Q: The target is the DNA mismatch repair protein MutS-like N-terminal domain-containing protein from Bacteroidales: MNDYNSGAEPCWIPLTELIETRLFDIIRTEDITGRFIRLYGAGDYWHAFEESAYQLSQLFGTHDVTVLRHKVYPFPVLMASISDDELQAYGKNHIFRKKVSGYRELVGMGISMKRYKEWHKKEVMKFSSLP

The starting minibinder is: PTEEEKDEIDVAEFEEKVIKVLKANSTPEELKKTLEKIRIFKHSLDRKGRYKLANKVENMSVPVREKLKKLQ

The two are predicted to dock like this:
């Protein structure tokens, strides 16, 4: 990832590009075992989706989960993010499973399918409760 | 300019784009795409700690949703 580009463009642009180009492949890689937390870099931030978003939100206490609507399906996708600084701090005391450009893989905590599905419904309902 | 001042400028420019979409004969698909960008921008601003700007961006969704309702 090129850290020097964050100040040159609006923060929503790199994340939009990630979602528009990679979301299907990202979702298809997610699984219910919870053995890994997969993070994708965009701007100065790392983004996780679905099962990885659930685990990221539990691990870092992230409260701002965002619902994405996929064009082809009515099924919502949940996204959570942490800053590069937060990930670097985490890495001081933890070994990354994989560390390549634009991608990080953390050891997961395991997932209860029941709790994950309940969390997913709850977060989607927050979005549907328009002010 | 500071990082916060850049974010303020970016939000103002984004708002101009949303207003143009509202004034145009935008399709339901274009309005839905605009709503997705609003969600993404709000998310990104929240992660940066720009909470007032994030709320401003989130509020731009109200007229977009109203226009979408009228077309459906």
């Amino acid at each position: 990832m090129n850290d020097y580009n964050s100040g040159a463009e609006p923060c929503w642009i790199p994340l939009t590009e990630l979602i528009e180009t990679r979301l299907f492949d990202i979702i298809r890689t997610e699984d219910i075992t919870g053995r890994f937390i997969r993070l994708y870099g965009a701007g100065d931030y790392w983004h996780a989706f679905e099962e990885s978003a659930y685990q990221l939100s539990q691990l870092f206490g992230t409260h701002d989960v965002t619902v994405l609507r996929h064009k082809v399906y009515p099924f919502p996708v949940l996204m959570a993010s942490i800053s590069d600084d937060e990930l670097q701090a985490y890495g001081k005391n933890h070994i990354f499973r994989k560390k390549v450009s634009g991608y990080r893989e953390l050891v997961g905590m395991g997932i209860s399918m029941k709790r994950y599905k309940e969390w997913h419904k709850k977060e989607v309902m927050k979005f549907s409760s328009l002010p | 300019p500071t990082e916060e001042e850049k974010d303020e400028i970016d939000v103002a420019e984004f708002e101009e784009k949303v207003i143009k979409v509202l004034k145009a004969n935008s399709t339901p698909e274009e309005l839905k795409k605009t709503l997705e960008k609003i969600r993404i921008f709000k998310h990104s601003l929240d992660r940066k700690g720009r909470y007032k700007l994030a709320n401003k961006v989130e509020n731009m969704s109200v007229p977009v949703r109203e226009k979408l309702k009228k077309l459906q």

A: All structures and changes in binding described here are computed, not measured.

Q: How would you categorise glutamine in place of the binder's Lys6: affinity-enhancing, affinity-reducing or affinity-neutral?

A: Strongly affinity-reducing, by prediction. Lys6, in the first helix, hydrogen-bonds to the backbone of target Gly7, whereas the variant has no reliable bound pose. Shorter, uncharged glutamine may be unable to keep that link.

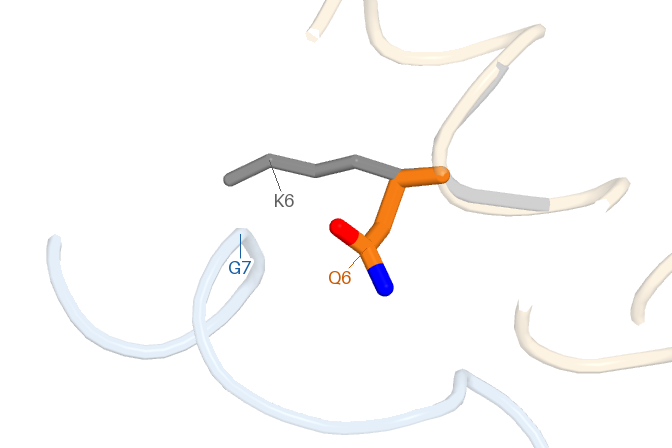
Glutamine (orange) in place of Lys6 (gray), overlaid on the earlier pose, with target Gly7 (blue). These views use one predicted model apiece and draw its polar contacts as dashes; the text follows the consensus of the predictions, so the two can differ.

Q: Is binding lower or higher with glutamine in place of Lys37?

A: Predicted binding is much lower. Lys37, in the binder's second helix, rests against target Trp12, and the variant cannot be placed with confidence. Lysine's long hydrocarbon stem probably suits the ring better than a shorter amide does.

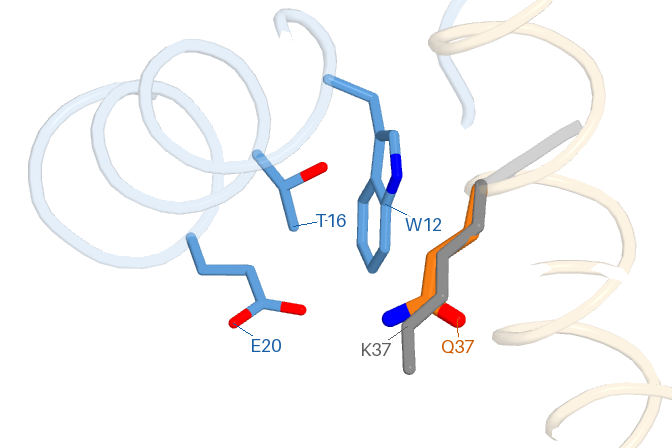
Glutamine in place of Lys37, with target Trp12, Thr16 and Glu20.

Q: True or false: with methionine in place of Leu45, the binder holds less tightly than the running best.

A: True, far less tightly in the prediction. Leu45, in the second helix, touches target Cys11; with methionine, no dependable complex emerges. Both are hydrophobic, so leucine's branched shape may matter.

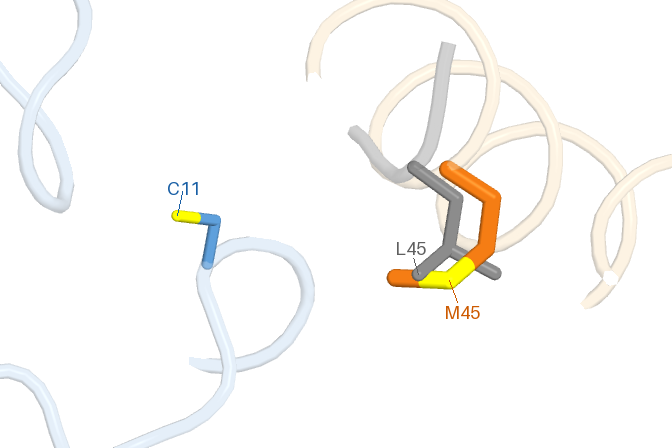
Methionine in place of Leu45, with target Cys11.

Q: What's the effect of lysine in place of Leu45?

A: Negative, with a large predicted loss. The pose is again uncertain. Like methionine, lysine is unbranched and flexible, and it also brings a charge to where leucine meets target Cys11, which may compound a poor fit.

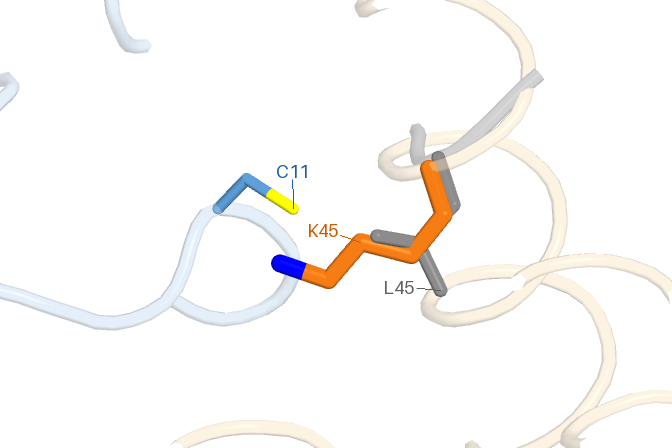
Lysine in place of Leu45, overlaid on the earlier pose, with target Cys11.

Q: Which category fits threonine in place of Lys17?

A: Sharply affinity-reducing, as modelled. Lys17 has no consistent target contact, so contacts don't explain why the variant lacks a trustworthy pose. Threonine, branched close to the backbone, may unsettle the first helix.

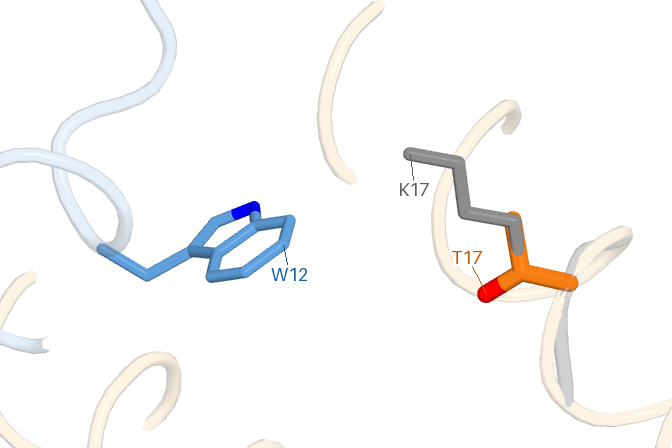
Threonine in place of Lys17, overlaid on the earlier pose, with target Trp12.

Q: Does binding go down or up with tryptophan in place of Phe41?

A: Far down, by prediction. Phe41, in the second helix, lies against target Cys11 and Trp12, and the variant finds no convincing placement. The larger double ring may not fit that space.

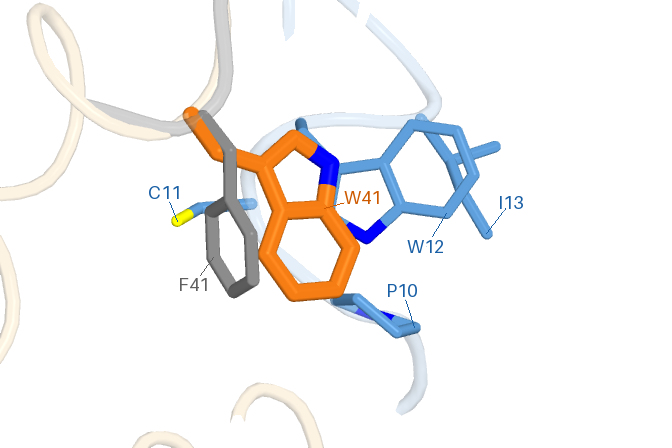
Tryptophan in place of Phe41, overlaid on the earlier pose, with target Pro10 through Ile13.

Q: True or false: leucine in place of His43 weakens binding.

A: True, and the predicted loss is large. His43, in the second helix, hydrogen-bonds to target Thr66 and Ser81 while nestling against both and Met79. Leucine's side chain cannot form those bonds, which plausibly explains why the pose becomes unreliable.

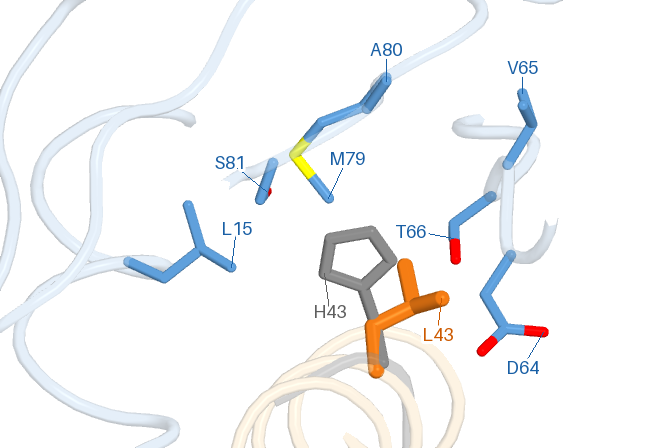
Leucine in place of His43, overlaid on the earlier pose, with target residues including Thr66, Met79 and Ser81.

Q: What's the effect of arginine in place of Lys17?

A: Positive, by prediction. Where lysine has no steady partner, arginine lies against target Trp12. It keeps the charge but ends in a flat guanidinium group, which likely suits the aromatic ring. This variant replaces the start as the running best.

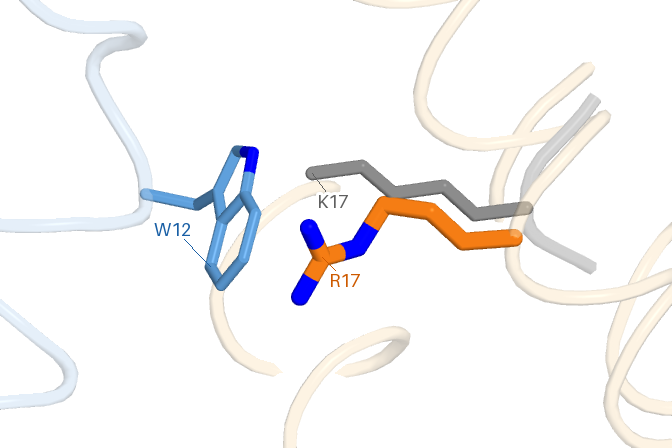
Arginine in place of Lys17, with target Trp12.

Q: How would you classify tyrosine in place of Lys33?

A: Heavily affinity-reducing, as computed. Lys33, in the second helix, only grazes target Glu20, yet the variant has no credible pose. So faint a contact explains little, though the bulky ring may be hard to accommodate.

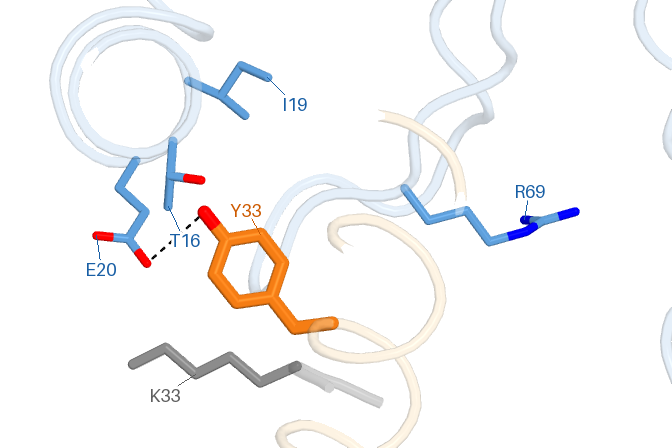
Tyrosine in place of Lys33, with target Thr16, Ile19, Glu20 and Arg69.

Q: Is binding lower or higher with leucine in place of Ser44?

A: Much higher, in the prediction. Ser44, in the second helix, touches target Cys11; leucine keeps that contact and also reaches target Leu15, probably filling a hydrophobic space that serine leaves open. Binder Lys37 and His43 gain contacts with target Thr16 and Ala80 respectively, while binder Lys48 loses target Cys11. Leu44 joins Arg17 in the running best.

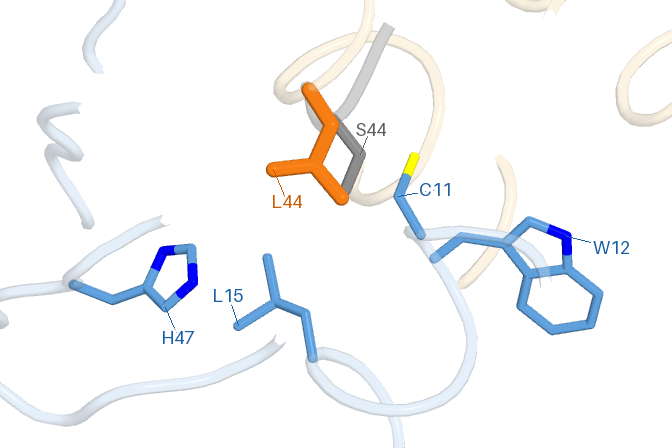
Leucine in place of Ser44, with target Cys11, Trp12, Leu15 and His47.

Q: True or false: aspartate in place of Lys33 loosens binding.

A: False; predicted binding is roughly equal. Lys33 now has no steady contact, and aspartate merely brushes target Lys71, suggesting a peripheral position that tolerates charge reversal. Other contacts are traded: binder Ile40 gains target Leu68, for instance, while binder His43 loses target Met79. The substitution is not kept.

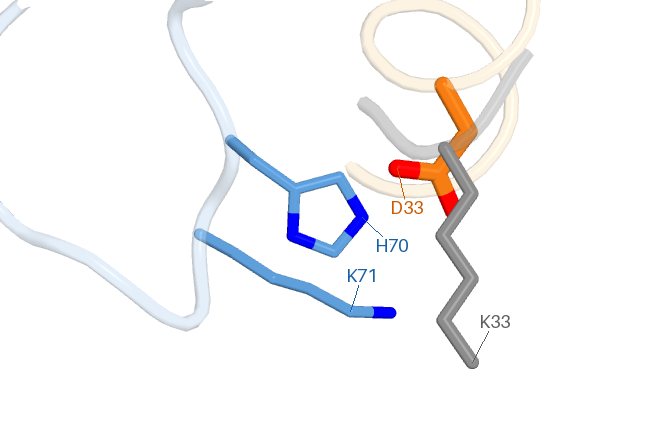
Aspartate in place of Lys33, with target His70 and Lys71.

Q: What's the effect of leucine in place of Lys6?

A: Negative, as modelled. In the running best, Lys6 hydrogen-bonds to the backbone of target Ala8, whereas leucine makes no lasting contact. Among other shifts, binder Lys48 loses target Tyr45. Taken with the glutamine variant, this suggests the target's loop prefers a long, charged hydrogen-bond donor.

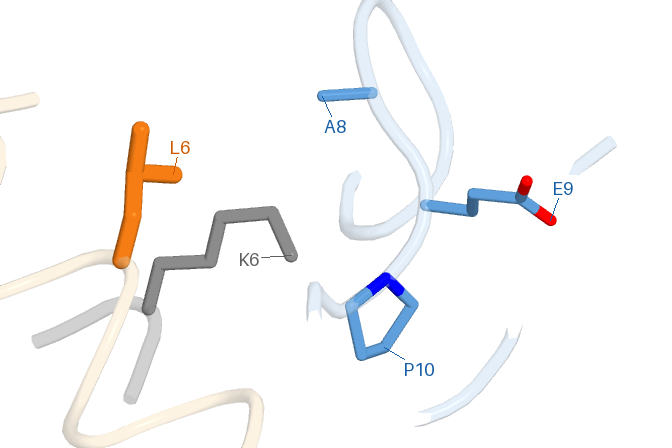
Leucine in place of Lys6, with target Ala8, Glu9 and Pro10.

Q: Does asparagine in place of Asp10 enhance affinity, reduce it or leave it alone?

A: It greatly reduces predicted affinity. Either residue sits against target Pro10 from the first helix, so that contact doesn't explain it. Elsewhere, among several rearrangements, binder Glu29 loses its salt bridge to target Lys71, which may contribute.

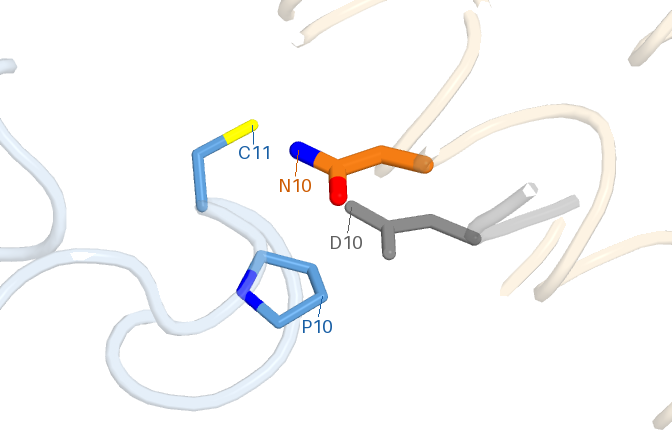
Asparagine in place of Asp10, with target Pro10 and Cys11.

Q: Is binding weaker or stronger with arginine in place of Leu44?

A: It is expected to be far weaker. Leucine fits against target Cys11 and Leu15, while arginine leaves the pose in doubt. A site that accepts small serine and prefers leucine probably cannot bury a long, charged side chain.

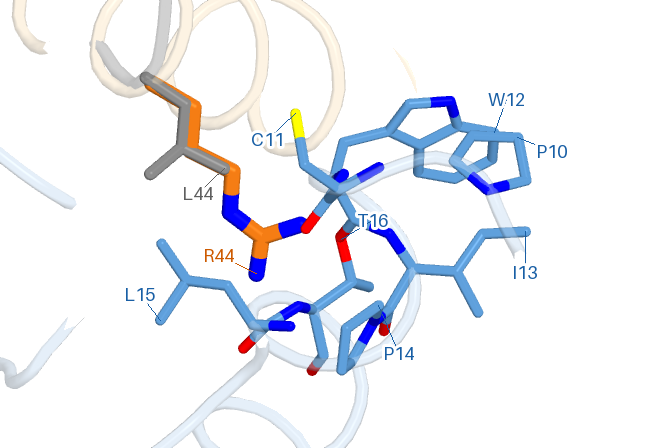
Arginine in place of Leu44, overlaid on the earlier pose, with target Pro10 through Thr16.

Q: True or false: the variant with leucine in place of Glu36 binds less tightly than the running best.

A: False; it is predicted to bind more tightly. Glu36, in the second helix, contacts target Leu68 and hydrogen-bonds to the backbone of target Arg69. Leucine only skims those two and target Ile19, Glu20 and His70, so contacts alone don't explain the gain. Removing a negative charge near target Glu20, beside partly hydrophobic surface, may help. Leu36 is carried forward.

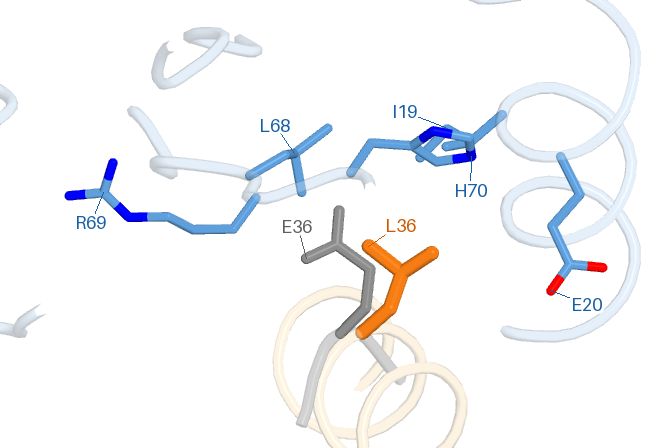
Leucine in place of Glu36, with target Ile19, Glu20, Leu68, Arg69 and His70.

Q: On this running best, what's the effect of leucine in place of His43?

A: Strongly negative, by prediction. Histidine still hydrogen-bonds to target Thr66 and Ser81 and touches target Met79 and Ala80. Leucine again yields no reliable complex, suggesting that gains elsewhere cannot replace this polar anchor.

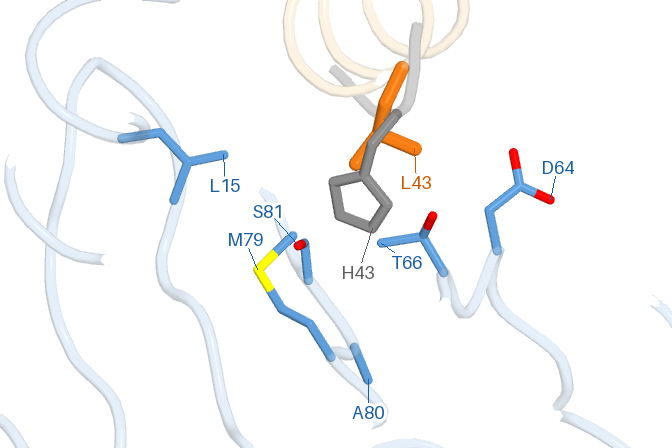
Leucine in place of His43, with target residues including Thr66, Met79, Ala80 and Ser81.

Q: How would you categorise tyrosine in place of Lys48?

A: Markedly affinity-reducing, as computed. Lys48, in the second helix, lies along target Cys11 and Tyr45, and the variant's placement is uncertain. A rigid ring may not fit where flexible lysine does.

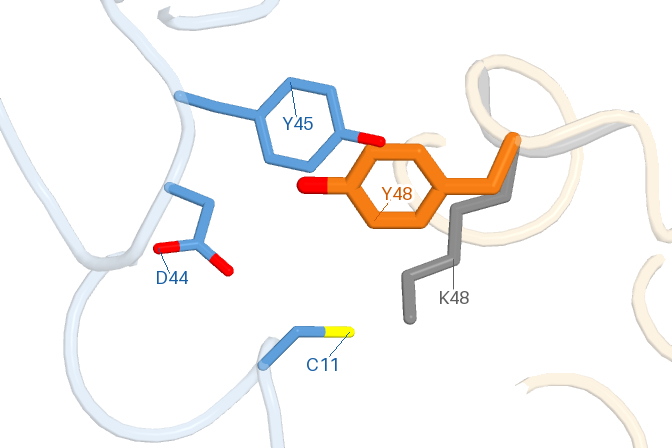
Tyrosine in place of Lys48, overlaid on the earlier pose, with target Cys11, Asp44 and Tyr45.

Q: Which variant ranks best overall?

A: The one with arginine in place of Lys17, leucine in place of Glu36 and leucine in place of Ser44. Its interface is confidently modelled, and its predicted binding is far better than the start's: PTEEEKDEIDVAEFEERVIKVLKANSTPEELKKTLLKIRIFKHLLDRKGRYKLANKVENMSVPVREKLKKLQ

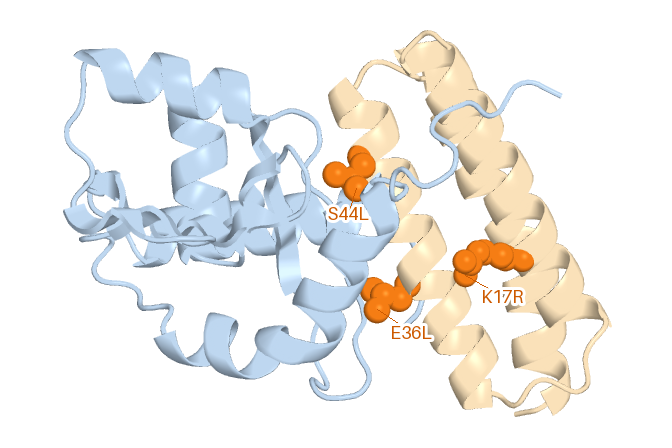
The final complex, target pale blue and binder pale orange, with side chains that differ from the start as orange spheres.

Q: What does this target want from a binder?

A: The predictions favor hydrophobic cover for target Cys11, Trp12 and Leu15, supplied by binder Phe14, Ile40, Phe41 and Leu44, with the binder's long Arg17 and Lys37 also against the tryptophan. At binder position 36, they prefer leucine to glutamate.

Around that patch they favor polar links: binder His43 to target Thr66 and Ser81, and binder Lys6 to the target's loop backbone. The modelled interface also has a hydrogen bond from binder Arg39 to the backbone of target Val67, and salt bridges from binder Arg47 to target Asp64 and Glu86 and from binder Glu29 to target Lys71, though no variant substitutes those three binder residues.

On the binder, the predictions argue against bulkier aromatics at 33, 41 and 48, arginine at 44, threonine at 17, leucine at 43, methionine or lysine at 45, and removing the charges at 6, 10 and 37.